Side-chain substitutions in a minibinder against a Bacillaceae phosphatase-domain protein

The target was a phosphotyrosine protein phosphatase I domain-containing protein from Bacillaceae.

Target sequence: MTQNEIYFLSPSHQRSLMAEGWAQIMNVSGWKFDSGGWSDTETSPFSIEAMKELCIDISEKQKKRADAKKLEEASVIIAIHDFEEDFDFEIPSHCQNKVVHWNLPNPQKRAKTPIEEWVFYQELCDSLALKVKSLKDVLNTMT

Starting minibinder sequence: SEEMRAEAQDFGRRFKKRIPTQRMLRREFLGGIYSPEEFERRFEKNVEERLEQFEEILLKLYGDPLAYEIFLEAFNA

The two are predicted to dock like this:
Amino acid sequence: MTQNEIYFLSPSHQRSLMAEGWAQIMNVSGWKFDSGGWSDTETSPFSIEAMKELCIDISEKQKKRADAKKLEEASVIIAIHDFEEDFDFEIPSHCQNKVVHWNLPNPQKRAKTPIEEWVFYQELCDSLALKVKSLKDVLNTMT
Amino acid sequence: SEEMRAEAQDFGRRFKKRIPTQRMLRREFLGGIYSPEEFERRFEKNVEERLEQFEEILLKLYGDPLAYEIFLEAFNA
Repeated sequence: MTQNEIYFLSPSHQRSLMAEGWAQIMNVSGWKFDSGGWSDTETSPFSIEAMKELCIDISEKQKKRADAKKLEEASVIIAIHDFEEDFDFEIPSHCQNKVVHWNLPNPQKRAKTPIEEWVFYQELCDSLALKVKSLKDVLNTMT
Repeated sequence: SEEMRAEAQDFGRRFKKRIPTQRMLRREFLGGIYSPEEFERRFEKNVEERLEQFEEILLKLYGDPLAYEIFLEAFNA
């Protein structure tokens, strides 16, 4: 069994960090997980709060930008972006053959009020967990 | 206002719909850590804490405690 790495990527390092949090707890044999953001933008306490309410601590407040070397070394890049609201998300052409796209809402662009944004992060946390659970089944068949 | 009432009701219905999914996810990923009884107690406490957060946030946003009453009615419906 070879060691493989999944890299979660989103426009800012929030949704991808939430996905990594779920993936690390799931702990799929033979796979490693990492994450990053496409830009250095925004910090929202709602992503940290949502995961903490599900007993997952992602309290790292500084976001990290995707490291080009890590993206090249990853076996699969999971691009998490809102197909209707995230327009600046562009994957390097030499990585395109290993990109899987997950269409998940951008709470900060879809929410009209702070409470709606908080609710969106709560729902996103659930959606990411379900996506990662399904990912586990796929990864178990790739060895 | 009518807008406040509709929004609070919508938030209550949405949170209610998440409860089964959250229970399943927590049980699947975290349930081996606690006895079944302790798991349920901790889950119920977590839900109570989120309801308290909704009460605080709705009052702050609308300035009217009726918002939480409407939310809670929809959540318990």

All structures and binding outcomes described here were predicted by computation, and none was measured.

The first trial made the substitution F29->V in the binder's first helix, where the phenylalanine lay against target residues W22, I25 and M26. Predicted binding was improved, and the variant became the incumbent, the design on which further substitutions were made. Of the three partners, valine kept only W22, while binder L25 gained contact with that same tryptophan and binder T21 with target D126. Removing the phenyl ring may have let the neighboring turns of the helix settle more closely on the target.

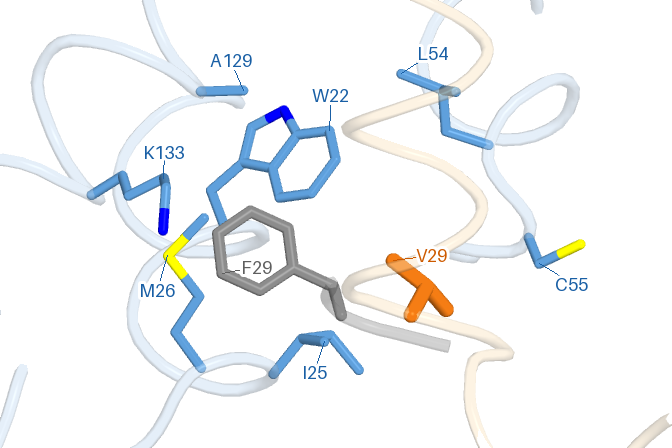
The F29->V substitution near target W22, I25 and M26, with the old side chain in gray, the new one in orange and target residues in blue. The close-ups each come from a single predicted structure, whose polar contacts are dashed; a bond that most other predictions lack is treated as absent in the text.

Trial 2 tested E28->Q at the adjacent position, whose glutamate formed a salt bridge with target K133. The variant scored below the incumbent, and E28 was retained. Glutamine still touched the lysine but could not form an ion pair with it. Since the two side chains are nearly the same size, the loss probably reflected the missing negative charge.

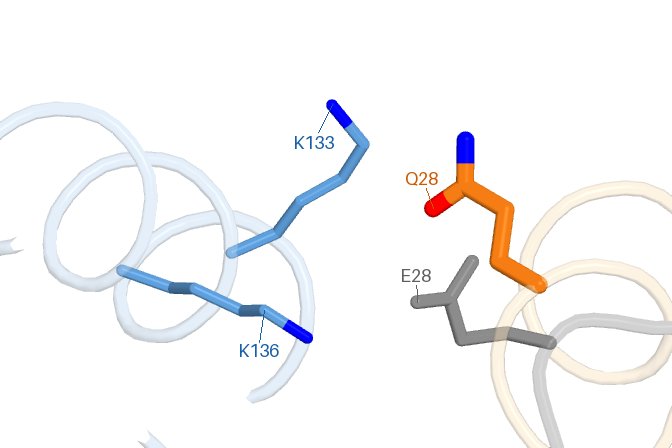
The E28->Q substitution with target K133 and K136.

Trial 3 moved to the second helix with R50->K. The arginine formed a salt bridge with target E53, rested against target W118 and hydrogen-bonded to target Q122. Predicted affinity was higher with lysine, which was carried forward. K50 preserved the salt bridge and lay against both W118 and Q122, while binder R18 picked up a hydrogen bond to Q122. The slimmer cation may have satisfied E53 while leaving R18 better access to the glutamine.

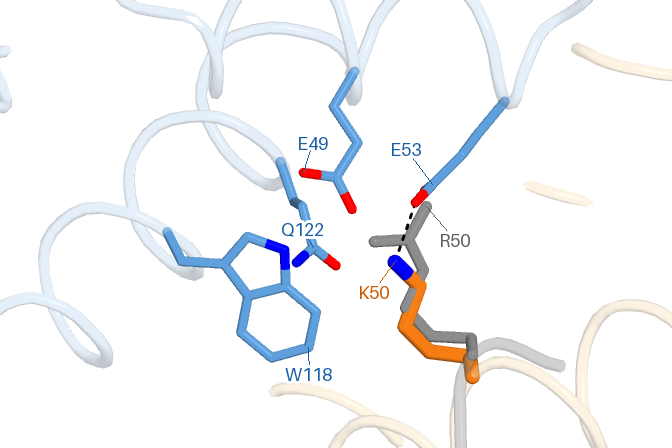
The R50->K substitution with target E49, E53, W118 and Q122.

In trial 4, K50->N replaced that lysine, with its contacts to target E53, W118 and Q122, by a short neutral amide. Predicted binding was greatly reduced, so lysine stayed. The variant could not be placed reliably on the target, leaving no new contacts to interpret. Arginine and lysine both offer a long stem for the tryptophan and a positive tip for the glutamate, and asparagine presumably suffered from having neither.

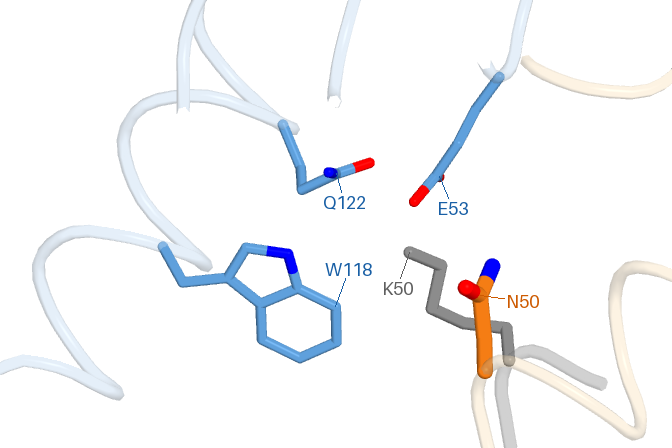
The K50->N substitution with target E53, W118 and Q122.

Trial 5 introduced I57->R farther along the second helix, where isoleucine made nonpolar contacts with target I115 and W118. This variant scored far above the incumbent and took its place. Arginine touched the same two residues, and binder L61 gained a contact with target T113. An arginine's methylene chain can cover a hydrophobic surface while its charged end stays solvated, and that charge may have suited a region with acidic residues such as target E49. No new salt bridge appeared, however, and the contacts alone did not explain the size of the gain.

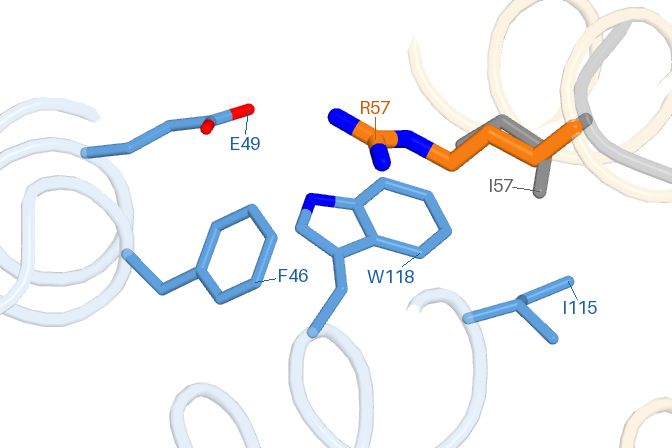
The I57->R substitution with target F46, E49, I115 and W118.

Trial 6 returned to the first helix with R18->Y. The arginine lay along target Q122, hydrogen-bonded to it, and formed a salt bridge with target D126. Predicted affinity was much lower, and the substitution was discarded. Tyrosine touched target Q122, E123 and D126 but made neither polar interaction, and binder K50 now donated a hydrogen bond to Q122. A bulky ring set against two carboxylates, without bonding to either, was probably a poor match for this polar patch.

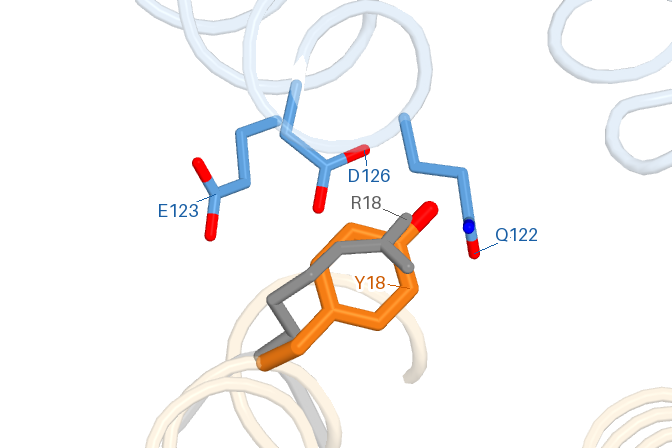
The R18->Y substitution with target Q122, E123 and D126.

The same arginine, partner to target Q122 and D126, was changed by R18->H in trial 7. Predicted binding was essentially unchanged, and R18 remained. Histidine touched Q122 and hydrogen-bonded to D126. Nearby, binder Q22 gave up its own hydrogen bond to D126 and met target L54, while binder K50 gained one to target Q122. Compared with tyrosine, this suggested that a direct polar bond from position 18 to the aspartate mattered, though it did not have to be a salt bridge.

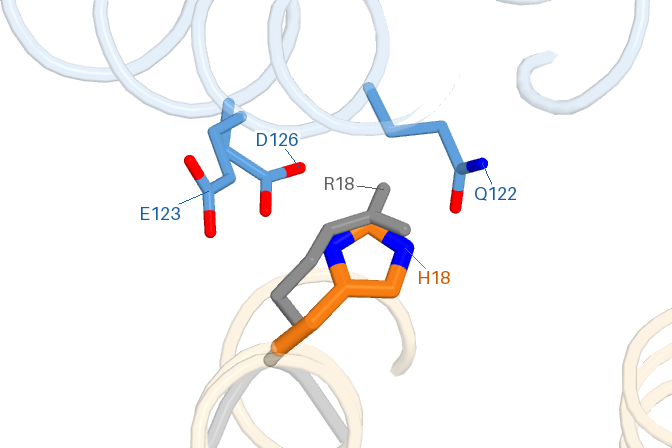
The R18->H substitution with target Q122, E123 and D126.

Trial 8 examined R26->F, at a first-helix arginine that hydrogen-bonded to the backbone of target E53. The variant scored about level with the incumbent and was not adopted. Phenylalanine only grazed target E53 and L54, but binder N46 now bonded to the E53 backbone, and the contacts of binder R18 and K50 with target Q122 shifted. The original hydrogen bond was apparently either minor or easily replaced.

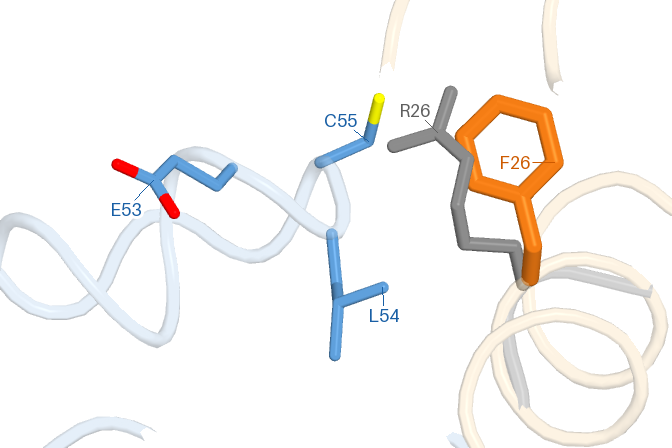
The R26->F substitution with target E53, L54 and C55.

Trial 9 made R26->H, exchanging the same link to the target E53 backbone for a smaller, polar ring. There was no appreciable change in predicted affinity, and the incumbent stood. Histidine leaned on target L54, which binder L25 ceased to touch, and binder K50 gained a hydrogen bond to target Q122. With three quite different side chains faring alike, position 26 seemed to contribute little specific recognition.

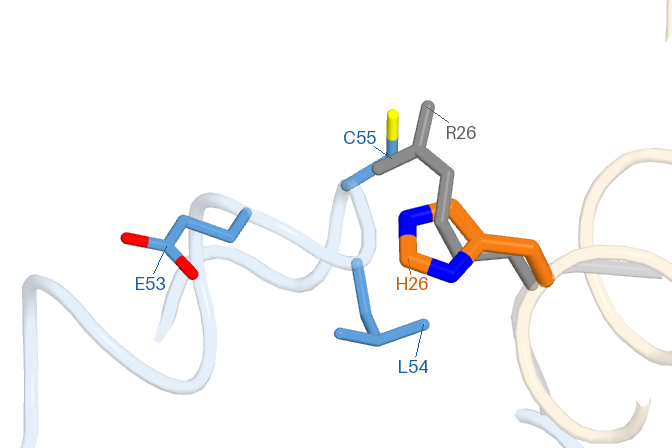
The R26->H substitution with target E53, L54 and C55.

Trial 10 altered both helices with L25->F + F54->E. The leucine sat among target W22, L54, D126 and A129, and the phenylalanine covered target W118 and V119. The pair was predicted to impair binding severely, and neither was kept. F25 touched target W22, A129 and L130. E54 hydrogen-bonded to target W118 and Q122 but lost V119 and brought its negative charge close to target E53. Several other contacts rearranged, including the loss of that between binder T21 and target L130. Charge repulsion and reduced hydrophobic cover at position 54 were plausible causes, although crowding by the larger residue at 25 could not be separated from them.

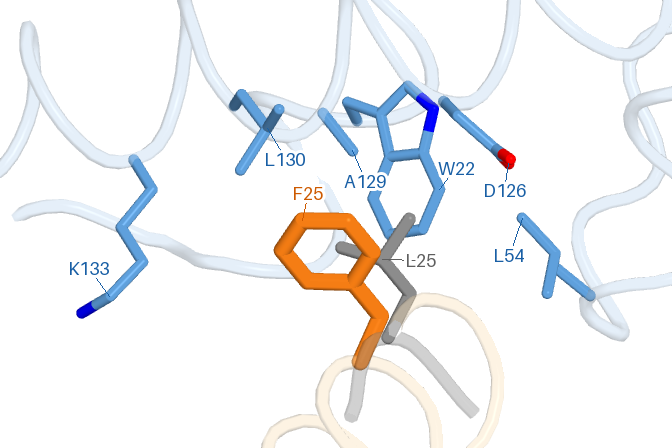
The L25->F substitution with target W22, L54, D126, A129 and L130.

In trial 11, L61->E put a charge near the end of the second helix, where leucine touched target T113. Predicted binding stayed about the same, and leucine was retained. Glutamate maintained that contact and also reached target I115. The position probably lay at the rim of the interface, where a carboxylate can face water while its stem brushes the target.

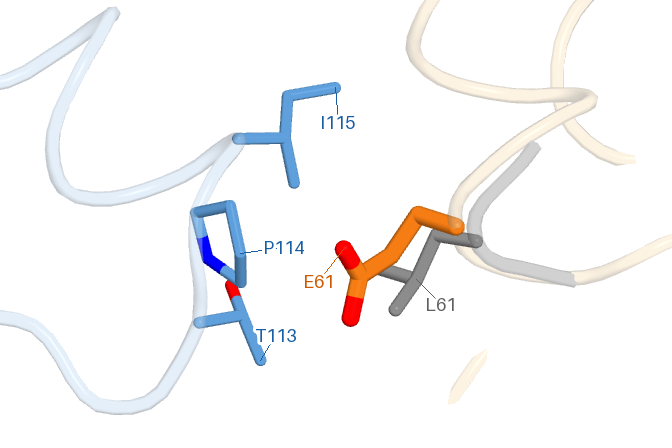
The L61->E substitution with target T113, P114 and I115.

Trial 12 tested T21->H in the first helix, where threonine fitted against target D126 and L130. The variant scored far below the incumbent and was set aside. Histidine found no consistent partner on the target, and binder L25 lost its contact with target L54. New contacts from binder K50 and F54 did not compensate. The imidazole may have been too large for a place where a compact side chain had allowed the helix to approach closely.

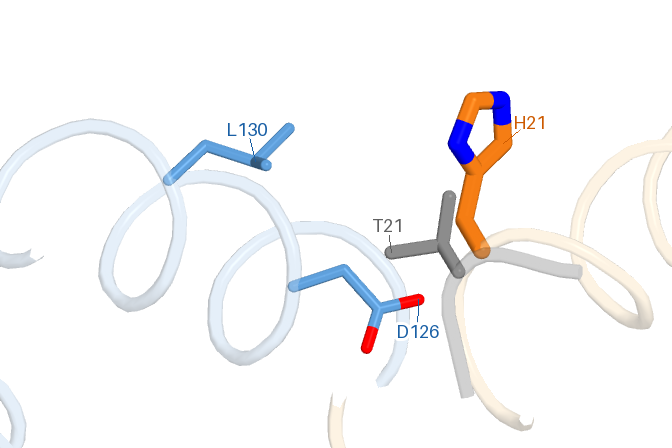
The T21->H substitution with target D126 and L130.

Trial 13 made L58->V at a second-helix leucine whose only target partner was I115. Predicted affinity was lower, so L58 stayed. Valine, shorter by one carbon, scarcely reached the isoleucine. Hydrophobic character alone seemed insufficient here without the length to close the gap, and valine's weaker preference for helices may have added to the cost.

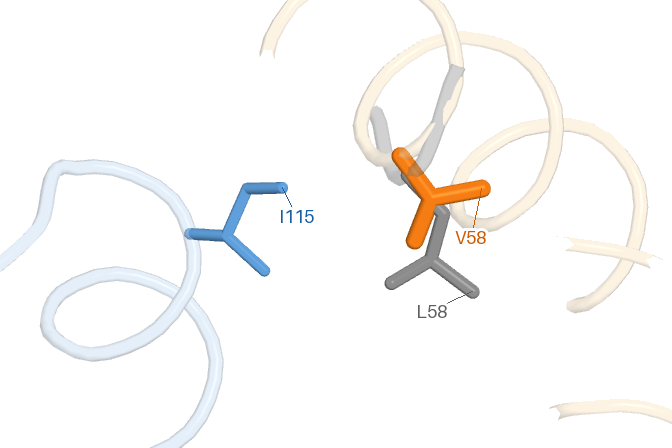
The L58->V substitution with target I115.

Trial 14 introduced Q22->R in the binder's first helix, replacing a glutamine that hydrogen-bonded to target D126. The substitution was predicted to leave binding much as it was and was not carried forward. Arginine formed a salt bridge with target E53 instead, while binder R18 gained contact with target E123 and binder V29 with target C55. One polar interaction had apparently been traded for another of similar worth, perhaps because E53 already had a counterion in binder K50.

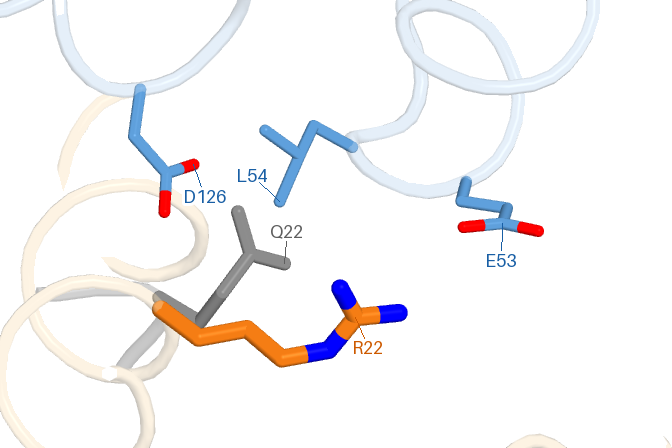
The binder's Q22->R substitution with target E53, L54 and D126.

Trial 15 combined F11->R + Q53->A. In the first helix, F11 spread across target I115, E116 and V119, and in the second, Q53 rested on target W118. Predicted binding was reduced, and both original residues were kept. Arginine held only I115 of the three partners, whereas alanine still touched W118. Binder E7 gained a hydrogen bond to target T113 but also came near the like charge of target E116. Loss of the broad aromatic contact was a reasonable explanation, but neither substitution was tested alone.

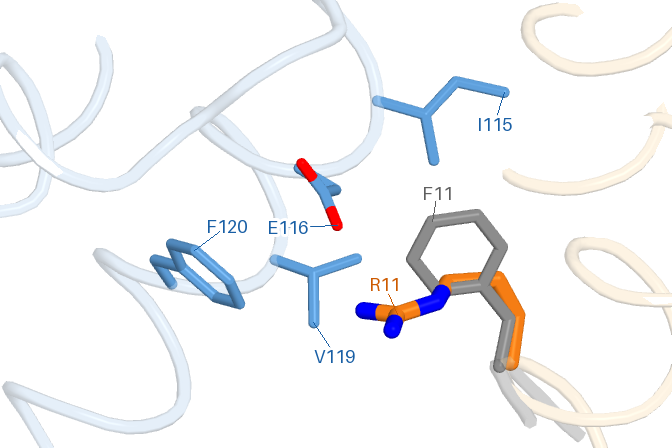
The F11->R substitution with target I115, E116, V119 and F120.

Trial 16 changed two first-helix neighbors with V29->Y + L30->A. In the incumbent, the valine touched target W22 and I56, and the leucine touched target C55. The pair was predicted to improve binding, and the variant became the new incumbent. Tyrosine lay against target W22 and M26, while alanine had no lasting contact. Binder R18 added a contact with target E123 and binder K50 a hydrogen bond to target Q122, although binder L25 lost target L54 and D126. The result argued against reading the first trial as a simple preference for a small residue at 29. A ring may have fitted better beside a trimmed neighbor, or the hydroxyl may have suited a partly exposed site, but the gain could be assigned only to the pair.

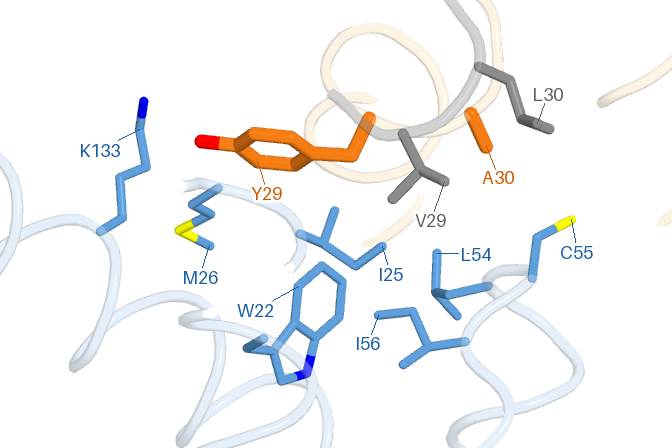
The V29->Y + L30->A substitutions with target W22, M26, C55 and I56 among the residues drawn.

Trial 17 applied R26->H to this new incumbent, in which the arginine still bonded to the backbone of target E53. The two designs scored about equally, and arginine was left in place. Histidine again settled against target L54. The tolerance of position 26 thus appeared to survive the changes made one helical turn away.

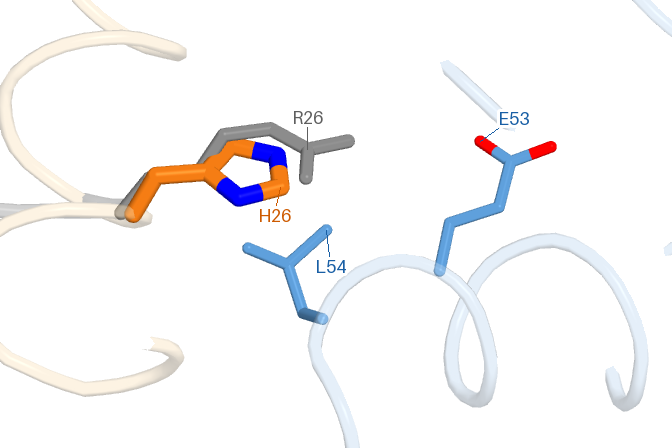
The R26->H substitution with target E53 and L54.

Trial 18 tested R18->K. By now the arginine touched target Q122 and E123, hydrogen-bonded to the former and paired with target D126. The variant had lower predicted affinity and was dropped. Lysine kept the salt bridge and still touched Q122, but its hydrogen bond went to that residue's backbone and the E123 contact disappeared. Binder L25 regained contact with D126. Positive charge was evidently not the whole requirement. Arginine and histidine both carry flat groups with more than one nitrogen, which may have fitted this patch better than lysine's single ammonium tip.

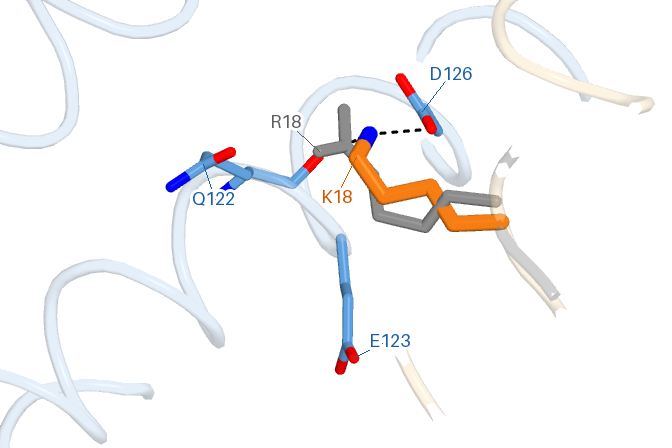
The R18->K substitution with target Q122, E123 and D126.

In trial 19, E7->M replaced a glutamate early in the first helix that had no persistent contact with the target. Predicted binding was effectively unchanged, and E7 was retained. Methionine reached target E116, and close contact with target E123 passed from binder R18 to binder R14. The added contact was probably too peripheral and exposed to contribute much.

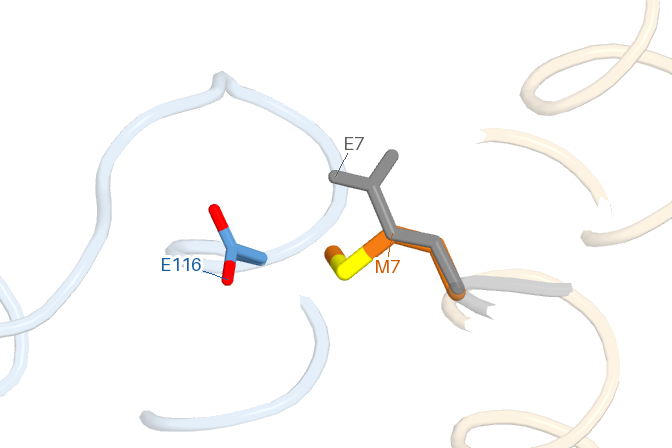
The E7->M substitution with target E116.

The best design overall was the incumbent established in trial 16. It differed from the starting minibinder by F29->Y + L30->A + R50->K + I57->R, and its predicted affinity was far higher, with a confidently modelled interface.

Final minibinder sequence: SEEMRAEAQDFGRRFKKRIPTQRMLRREYAGGIYSPEEFERRFEKNVEEKLEQFEERLLKLYGDPLAYEIFLEAFNA

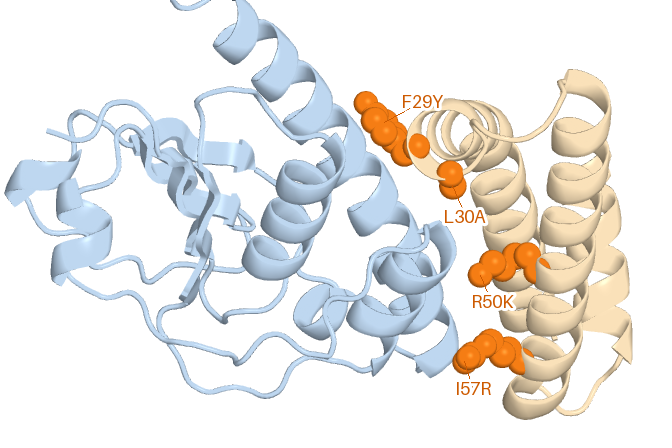
The whole final complex, with the target in pale blue, the binder in pale orange and the side chains that differ from the start as orange spheres.

Taken together, the predictions favored a binder that covered two hydrophobic patches and supplied polar partners to the acidic residues between them. The patch formed by target I115, W118 and V119 was covered by binder F11, F54, R57 and L58. It was best served by aromatic rings at 11 and 54, though these were changed only in pairs, by the reach of leucine at 58, and by arginine at 57, which brought the largest predicted gain. At the other patch, around target W22 and M26, the favored arrangement was leucine at binder position 25 with tyrosine at 29 beside alanine at 30.

Among the polar contacts, the predictions favored a long cation at binder position 50, lysine more than arginine, facing target E53. They also favored arginine or histidine at 18 to bond with target D126, a compact threonine at 21 against target D126 and L130, and a negative charge at 28 for target K133. Binder positions 7, 22, 26 and 61 accepted the replacements tried, without predicted benefit. The changes to avoid were tyrosine or lysine at 18, a bulky ring at 21, a neutral amide at 28 or 50, a shorter side chain at 58, and the combinations that put a charged residue in place of F11 or F54.